The target is the NadR/Ttd14 AAA domain-containing protein from Bacteroidota, and the binder is a 71-residue minibinder.

Target sequence: MLKSDSIRIAITGPESTGKSTLTEYLAGRFGGVFVPEYAREYIDQLSRDYCYEDILKIAQTQMQLEDAAAENSNIVFCDTELLVTKIWCDDKFGKCHDWILEELKKKKYGLVLLCNTDLPWEPDPQREDPDRREYLMGLYAEQTKLFYSNIIVVTGIGEERLQMAYDAVNKMIKQYSKL

Starting binder sequence: QLSLKEAFRTFSRLFREYRKLYVENGGDEDVAKEYEKKLKETLGDSPKLYKYFTKQLKKAIKALKKQLKKQ

Nothing here was tested at the bench: the structures and the effects on binding are all a model's predictions.

## Round 1: Ser12→Lys and Phe53→Asn

Two binder positions changed together. Ser12, on the first helix, sat against the target's Val33. Phe53, on the third helix, made only marginal contact with the target's Leu65. The changes put a long, charged lysine at the first position and a smaller, polar asparagine at the second.

The double variant ranked far worse, so the parent sequence stayed as it was. The model no longer gave a trustworthy placement of the binder, leaving no new contacts to read. A charged chain facing Val33 may have been part of the trouble, but the pair was not separated here.

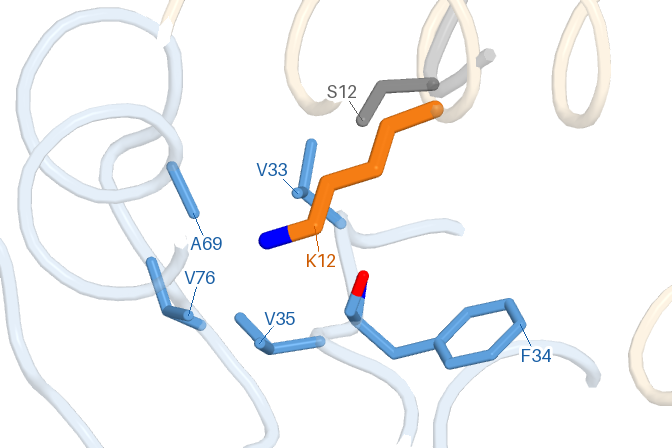
Close-up of Ser12→Lys laid onto the parent's pose, with the old side chain in gray, the new one in orange and target residues including Val33, Phe34 and Val35 in blue. Dashes in these pictures mark polar contacts in a single prediction; only those that persist from model to model count as bonds in the text.

## Round 2: Phe8→Arg and Ala63→Ile

The binder's Phe8, on the first helix, lay in a greasy patch formed by the target's Val33, Val35, Leu65, Ala68 and Ala69. Ala63, on the third helix, rested against the target's Glu24. Arginine replaced the phenylalanine, and the bulkier isoleucine replaced the alanine.

This pair was predicted to diminish binding by a large margin, and the parent sequence was kept. The predicted complex lost its definition. Arginine's charge is a likely poor match for a nonpolar patch, though Ala63→Ile could also have contributed.

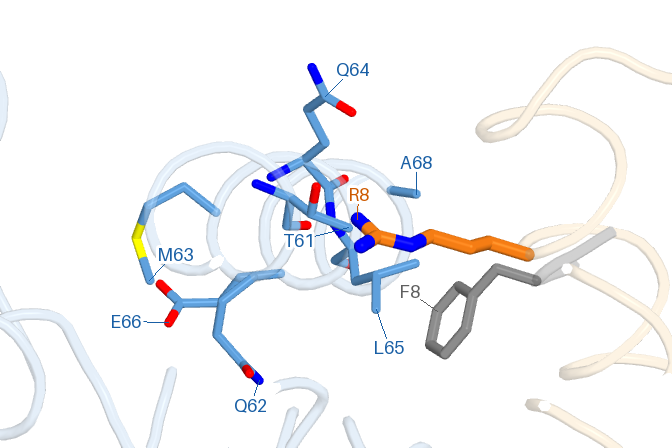
Close-up of Phe8→Arg laid onto the parent's pose, with the target's Gln64, Leu65 and Ala68 among the residues drawn.

## Round 3: Phe11→Leu and Lys59→Arg

Phe11, on the binder's first helix, packed on the target's Phe34 and Pro36. Lys59, on the third helix, came only loosely near the target's Glu24. One change swapped an aromatic side chain for a smaller aliphatic one; the other kept the positive charge.

The result ranked far worse than the parent sequence, which was retained. Again the model could not commit to a binding arrangement. Losing the aromatic ring beside Phe34 and Pro36 is a plausible cause, but this round alone could not assign it.

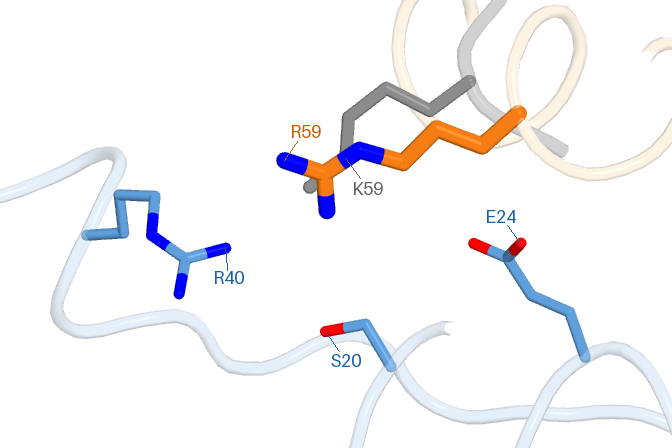
Close-up of Lys59→Arg, with the target's Ser20, Glu24 and Arg40 drawn.

## Round 4: Phe8→Arg

Here the arginine from Round 2 was tried without its partner. In the parent sequence, Phe8 still covered the target's Val33, Val35, Leu65, Ala68 and Ala69.

On its own, the change was predicted to diminish binding severely, and the parent sequence stood. No dependable pose emerged. This isolates position 8: arginine there was enough to produce a large loss, probably because a charged group replaced a nonpolar ring in nonpolar surroundings.

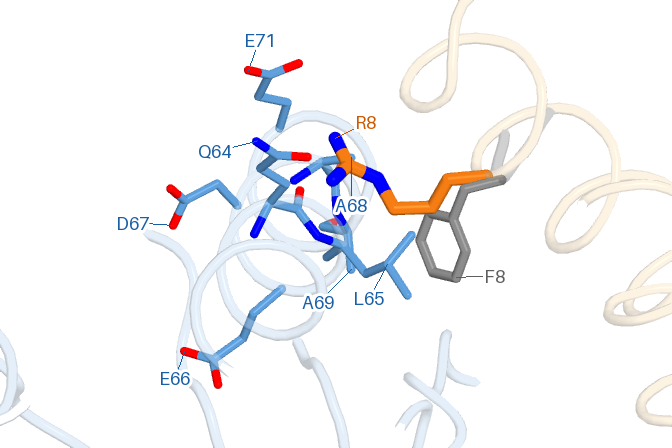
Close-up of Phe8→Arg as a single change, laid onto the parent's pose, with the target's Leu65, Ala68 and Ala69 among the residues drawn.

## Round 5: Phe11→Gln

Position 11 was changed alone, from phenylalanine to glutamine. The old ring packed on the target's Phe34 and Pro36; glutamine is polar and has no ring.

The variant ranked far worse, and the parent sequence carried on. The model lost confidence in how the two proteins met. The likely reason is that a polar amide is a weak substitute for an aromatic ring against Phe34 and Pro36.

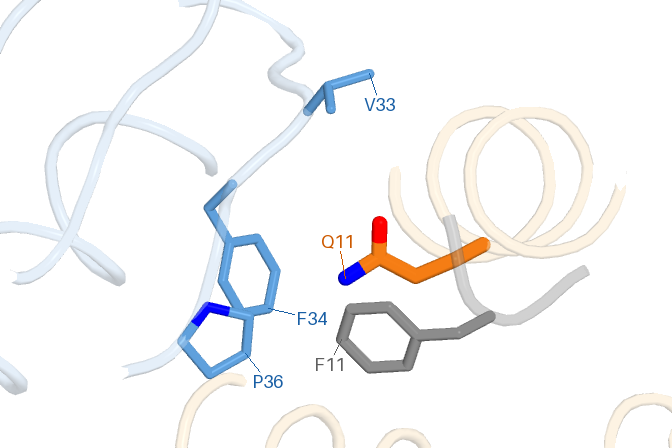
Close-up of Phe11→Gln, with the target's Val33, Phe34 and Pro36 drawn.

## Round 6: Lys48→Phe and Gln67→Ala

Both changes fell on the binder's third helix. Lys48 was barely in reach of the target's Gln45, while Gln67 packed on the target's Tyr25. The first became a large aromatic residue, the second a small nonpolar one.

Together they were predicted to boost binding greatly, and the double variant became the new parent sequence. Phe48 now packed on the target's Tyr38, Glu41 and Gln45, and Ala67 touched Tyr25, Gly28 and Arg29. Elsewhere, the binder's Lys59 formed a salt bridge with the target's Glu24, and Arg16 hydrogen-bonded to the backbone of Asn72, while Lys55 lost its salt bridge to Asp44. An aromatic face at 48 and a small residue at 67 both look suited to their surroundings, but the gain belongs to the pair.

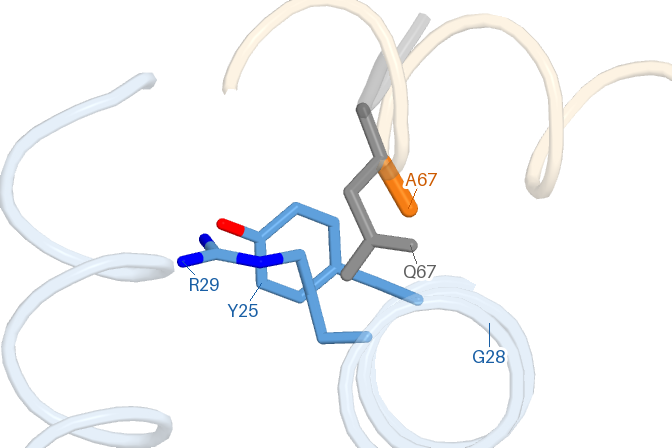
Close-up of Gln67→Ala, with the old binder laid onto the new pose and the target's Tyr25, Gly28 and Arg29 drawn.

## Round 7: Ala60→Ser

Ala60, on the third helix, packed on the target's Phe34. Serine is only slightly larger, but it adds a polar hydroxyl.

Small as it was, the change ranked far worse, and the parent sequence was unchanged. Ser60 still packed on Phe34. Contacts elsewhere fell away: the binder's Phe15 with Ala27, Arg19 with Gly31, and Phe48 with Glu41. A polar group against Phe34 may fit poorly, although the contacts do not fully account for so large a drop.

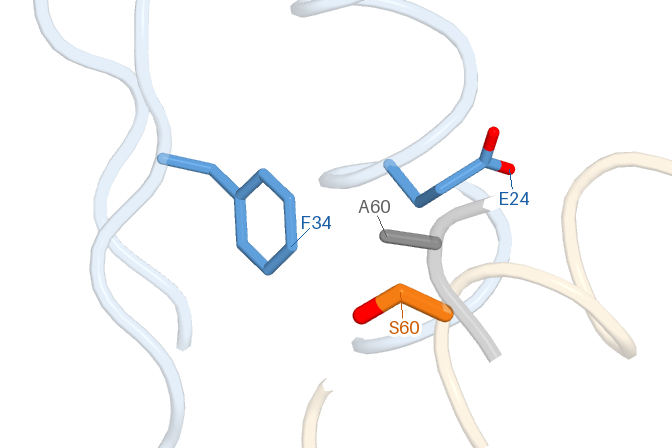
Close-up of Ala60→Ser, with the target's Glu24 and Phe34 drawn.

## Round 8: Ser12→Val

In this parent sequence, Ser12 had no lasting contact with the target. Valine offered a bulkier, nonpolar side chain in its place.

The change was predicted to diminish binding strongly, so it was not carried forward. Val12 did pack on the target's Val33, but the neighboring binder residues paid for it: Phe11 lost Pro36, and Phe15 lost both Ala27 and Phe34. The added bulk may have disturbed those aromatic contacts.

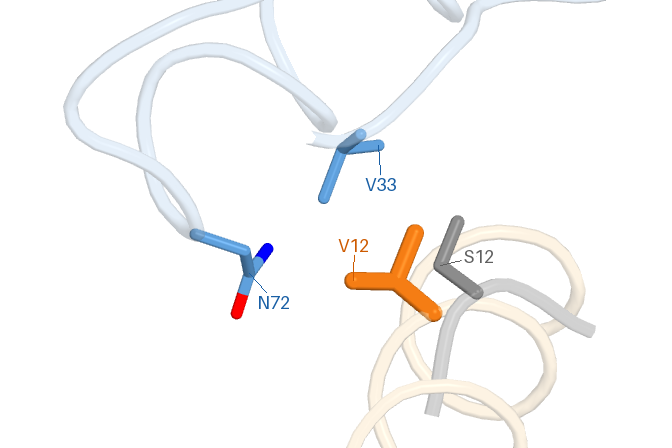
Close-up of Ser12→Val, with the target's Val33 and Asn72 drawn.

## Round 9: Thr54→Gly

Thr54, on the third helix, had no steady contact with the target. Glycine removed its side chain altogether.

The variant ranked far better and became the new parent sequence. Gly54 itself touched nothing on the target. Nearby, the binder's Tyr52 gained packing on Pro36, Glu37 and Leu65 while giving up a hydrogen bond to the backbone of Glu37. Ala63 lost its contact with Glu24, and Lys70 its salt bridge with Glu159. The better-packed Tyr52 may have helped, but this mixed set of contacts does not really explain the size of the gain.

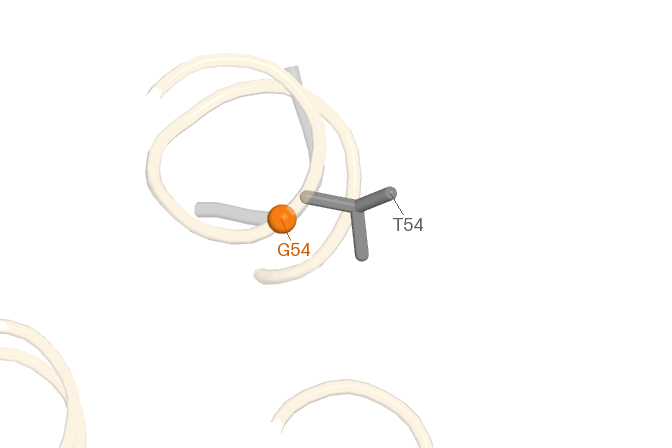
Close-up of Thr54→Gly, where no target residue is near enough to be drawn.

## Round 10: Lys59→Arg

Lys59 now packed on the target's Glu24 and formed a salt bridge with it. Arginine, also positively charged, was tried there alone.

The two ranked about level, and the parent sequence was kept. Arg59 reproduced both the packing and the salt bridge, so conserved charge probably explains the even result. It also makes Phe11→Leu the likelier source of the loss in Round 3, although the parent had changed since then.

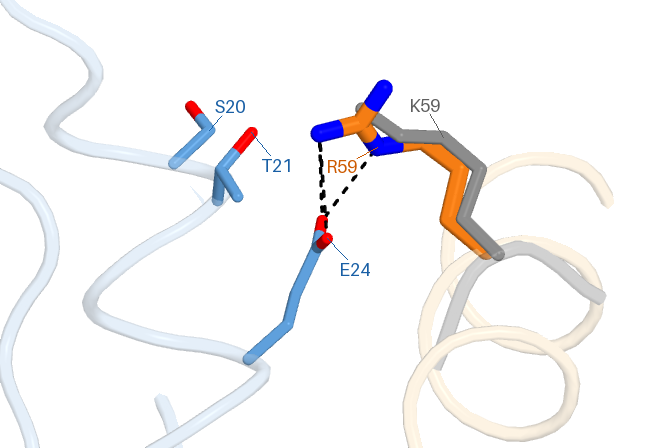
Close-up of Lys59→Arg in the newer parent, with the target's Ser20, Thr21 and Glu24 drawn.

## Round 11: Phe15→Lys and Arg19→Gln

Both residues lay on the binder's first helix. Phe15 packed on the target's Ala27 and Phe34. Arg19 packed on Gly28 and Gly31 and hydrogen-bonded to the backbone of Gly28 and Arg29. Lysine replaced the ring, and uncharged glutamine replaced the arginine.

The pair ranked far worse, leaving the parent sequence in place. No reliable docked structure came back. A charge beside Ala27 and Phe34 and the loss of Arg19 could each have hurt, and the test did not divide the blame.

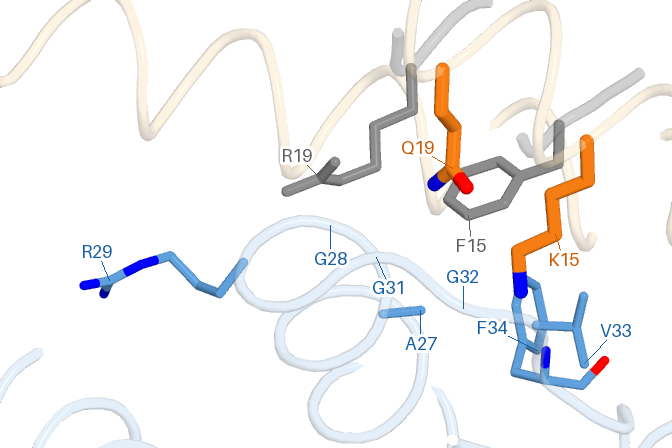
Close-up of Phe15→Lys and Arg19→Gln laid onto the parent's pose, with the target's Ala27, Gly28, Arg29 and Phe34 among the residues drawn.

## Round 12: Glu17→Asp and Tyr52→Phe

Glu17, on the first helix, had no steady target contact. Tyr52, on the third, packed on the target's Pro36, Glu37, Tyr38, Glu41 and Leu65 and hydrogen-bonded to the backbone of Pro36. The first change shortened an acid; the second removed only a hydroxyl.

The variant ranked worse, a clear but not drastic drop, and the parent sequence stayed. Phe52 kept most of the packing but lost Leu65 and the hydrogen bond. The missing hydroxyl is the likeliest explanation, though Glu17→Asp came along with it.

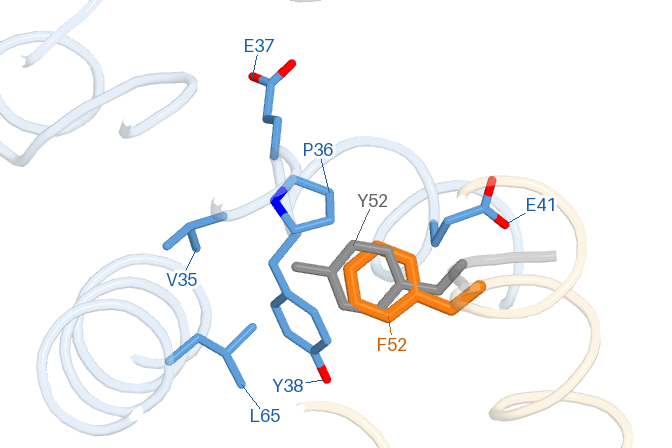
Close-up of Tyr52→Phe, with the target's Pro36, Glu37, Tyr38, Glu41 and Leu65 among the residues drawn.

## Round 13: Ser12→Val

Valine returned to position 12, this time in the newer parent sequence, where Ser12 did pack on the target's Val33.

Once more it was predicted to diminish binding by a wide margin, and serine was retained. Val12 kept the contact with Val33, and the binder's Tyr52 even added a hydrogen bond to the backbone of Glu37, but Phe15 lost Ala27. Limited room for a larger side chain would fit this result and the earlier ones at position 12, though the contacts alone do not prove it.

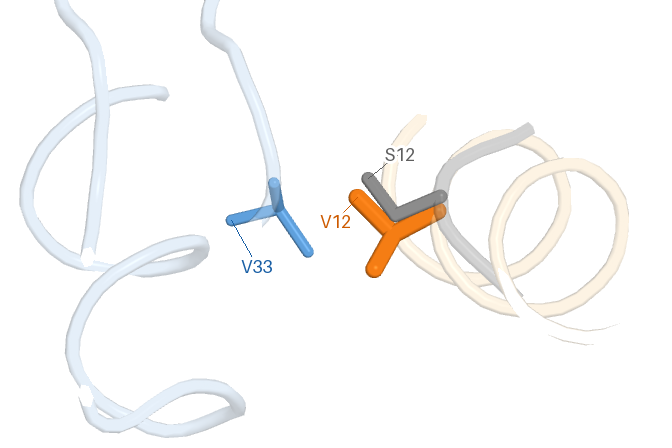
Close-up of Ser12→Val in the newer parent, with the target's Val33 drawn.

## Round 14: Lys5→Glu

Lys5, near the start of the first helix, packed on the target's Ala68. Glutamate reversed its charge.

The ranking hardly moved, and the parent sequence was kept. Glu5 still packed on Ala68 and gained a hydrogen bond to the target's Gln64, but it also lay near the like-charged Glu71. A new polar contact offset by repulsion would be consistent with no net change.

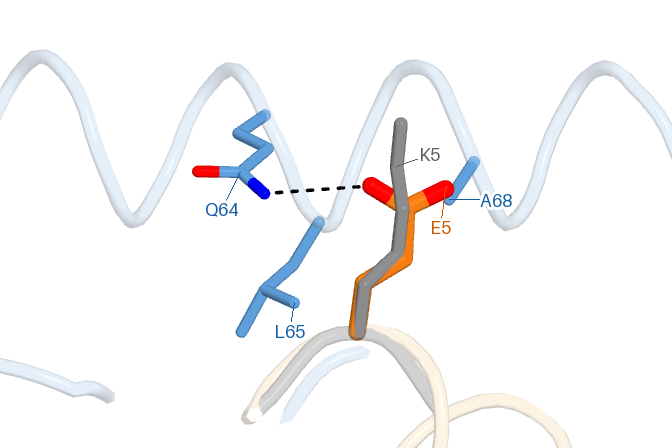
Close-up of Lys5→Glu, with the target's Gln64, Leu65 and Ala68 drawn.

## Round 15: Lys5→Val and Arg19→Ile

Lys5 packed on the target's Ala68, while Arg19 packed on Gly28 and Gly31 and hydrogen-bonded to the backbone of Gly28 and Arg29. Both positively charged residues became nonpolar.

The double variant ranked far worse, and the parent sequence remained. Val5 moved to Gln64, and Ile19 made no lasting contact at all. Isoleucine cannot supply arginine's side-chain hydrogen bonds, which probably mattered, but Lys5→Val was not tested separately.

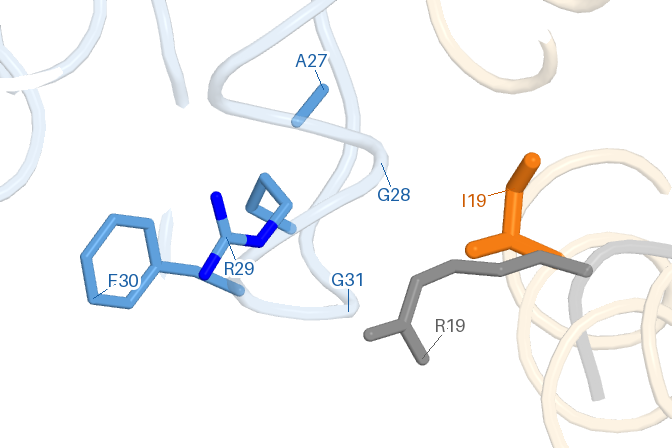
Close-up of Arg19→Ile, with the target's Ala27, Gly28, Arg29, Phe30 and Gly31 drawn.

## Round 16: Lys70→Glu

Lys70, in the loop at the binder's tail, had no steady contact with the target in this parent sequence. The change reversed its charge.

The variant ranked about the same and was not carried forward. Glu70 also made no steady contact, which fits the flat outcome. Small shifts elsewhere, including a salt bridge between the binder's Lys51 and the target's Asp44, brought no clear benefit.

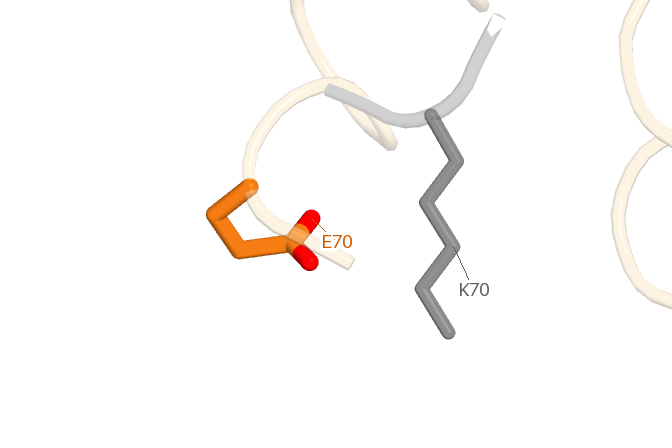
Close-up of Lys70→Glu, with the old binder laid onto the new pose and no target residue near enough to be drawn.

## Round 17: Phe8→Leu and Phe15→Ile

Two first-helix rings were replaced by aliphatic side chains. Phe8 packed on the target's Val35, Leu65, Ala68 and Ala69; Phe15 packed on Ala27 and Phe34.

The pair was predicted to diminish binding greatly, so the parent sequence held. The model's picture of the complex became unreliable. Nonpolar character was preserved, which suggests that the size or aromaticity of the rings matters too, but the two positions were not separated.

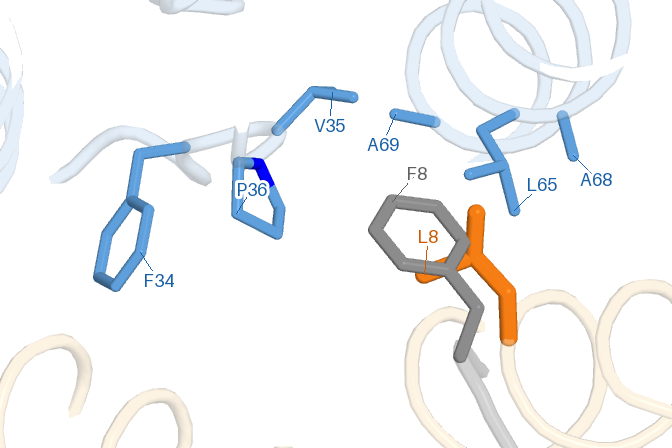
Close-up of Phe8→Leu, with the target's Val35, Leu65, Ala68 and Ala69 among the residues drawn.

## Round 18: Ser3→Thr and Lys59→Arg

Ser3, in the loop before the first helix, had no steady target contact. Lys59 packed on the target's Glu24 and paired with its charge. Both changes were conservative.

The ranking was essentially unchanged, and the parent sequence was kept. Thr3 remained free of the target, and Arg59 preserved the packing and salt bridge with Glu24. Similar chemistry at both positions probably explains the tie.

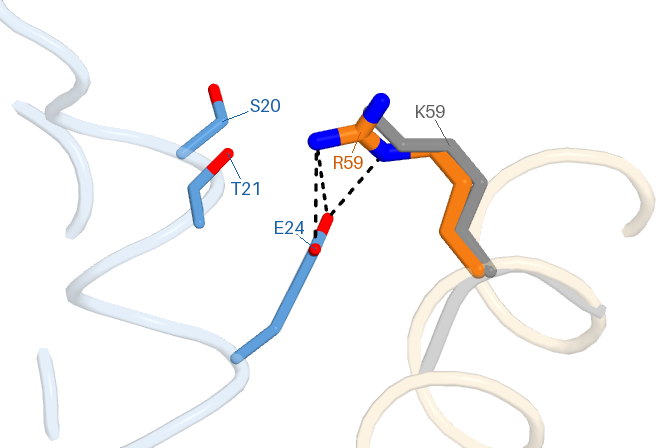
Close-up of Lys59→Arg from the double change, with the target's Ser20, Thr21 and Glu24 drawn.

## The final design and what this target wants

The best design was the one reached in Round 9, carrying Lys48→Phe, Thr54→Gly and Gln67→Ala. It ranked far better than the starting binder, with a confidently predicted interface.

Final binder sequence: QLSLKEAFRTFSRLFREYRKLYVENGGDEDVAKEYEKKLKETLGDSPFLYKYFGKQLKKAIKALKKALKKQ

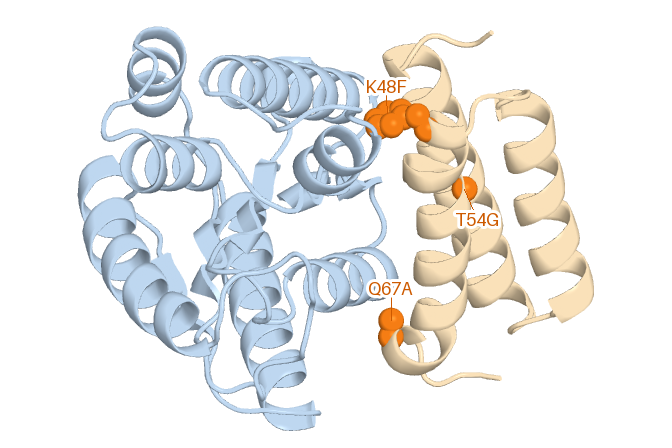
The whole final complex, with the target in pale blue, the binder in pale orange and the side chains that differ from the start as orange spheres.

The predictions favor a first helix that presents aromatic rings to the target's nonpolar surface. Phe8 covers Val35, Leu65, Ala68 and Ala69; Phe11 meets Phe34 and Pro36; Phe15 meets Ala27 and Phe34. Arginine at 8 and glutamine at 11 were each costly alone. Keeping a ring at 15 is also favored, but less certainly, because that position changed only alongside others. Arg19 appears valuable for its hydrogen bonds to the backbone of Gly28 and Arg29, with the same caution.

On the third helix, Tyr52 suits the region around Pro36 because it combines a ring with a hydroxyl, and Phe48 offers broad packing on Tyr38, Glu41 and Gln45. Small residues are favored where the helices lie close to the target: Ser12 by Val33, Ala60 by Phe34 and Ala67 by Tyr25, Gly28 and Arg29. The benefits of Phe48 and Ala67 were seen only together. Glycine at 54 is favored as well, for reasons the contacts leave open.

A positive charge at 59 suits Glu24, and lysine and arginine serve about equally. Positions 5 and 70 tolerated a reversed charge, so they offer freedom for other design needs. The main things to avoid are charged or polar replacements for the first-helix rings, extra bulk at 12, and even a small polar addition at 60.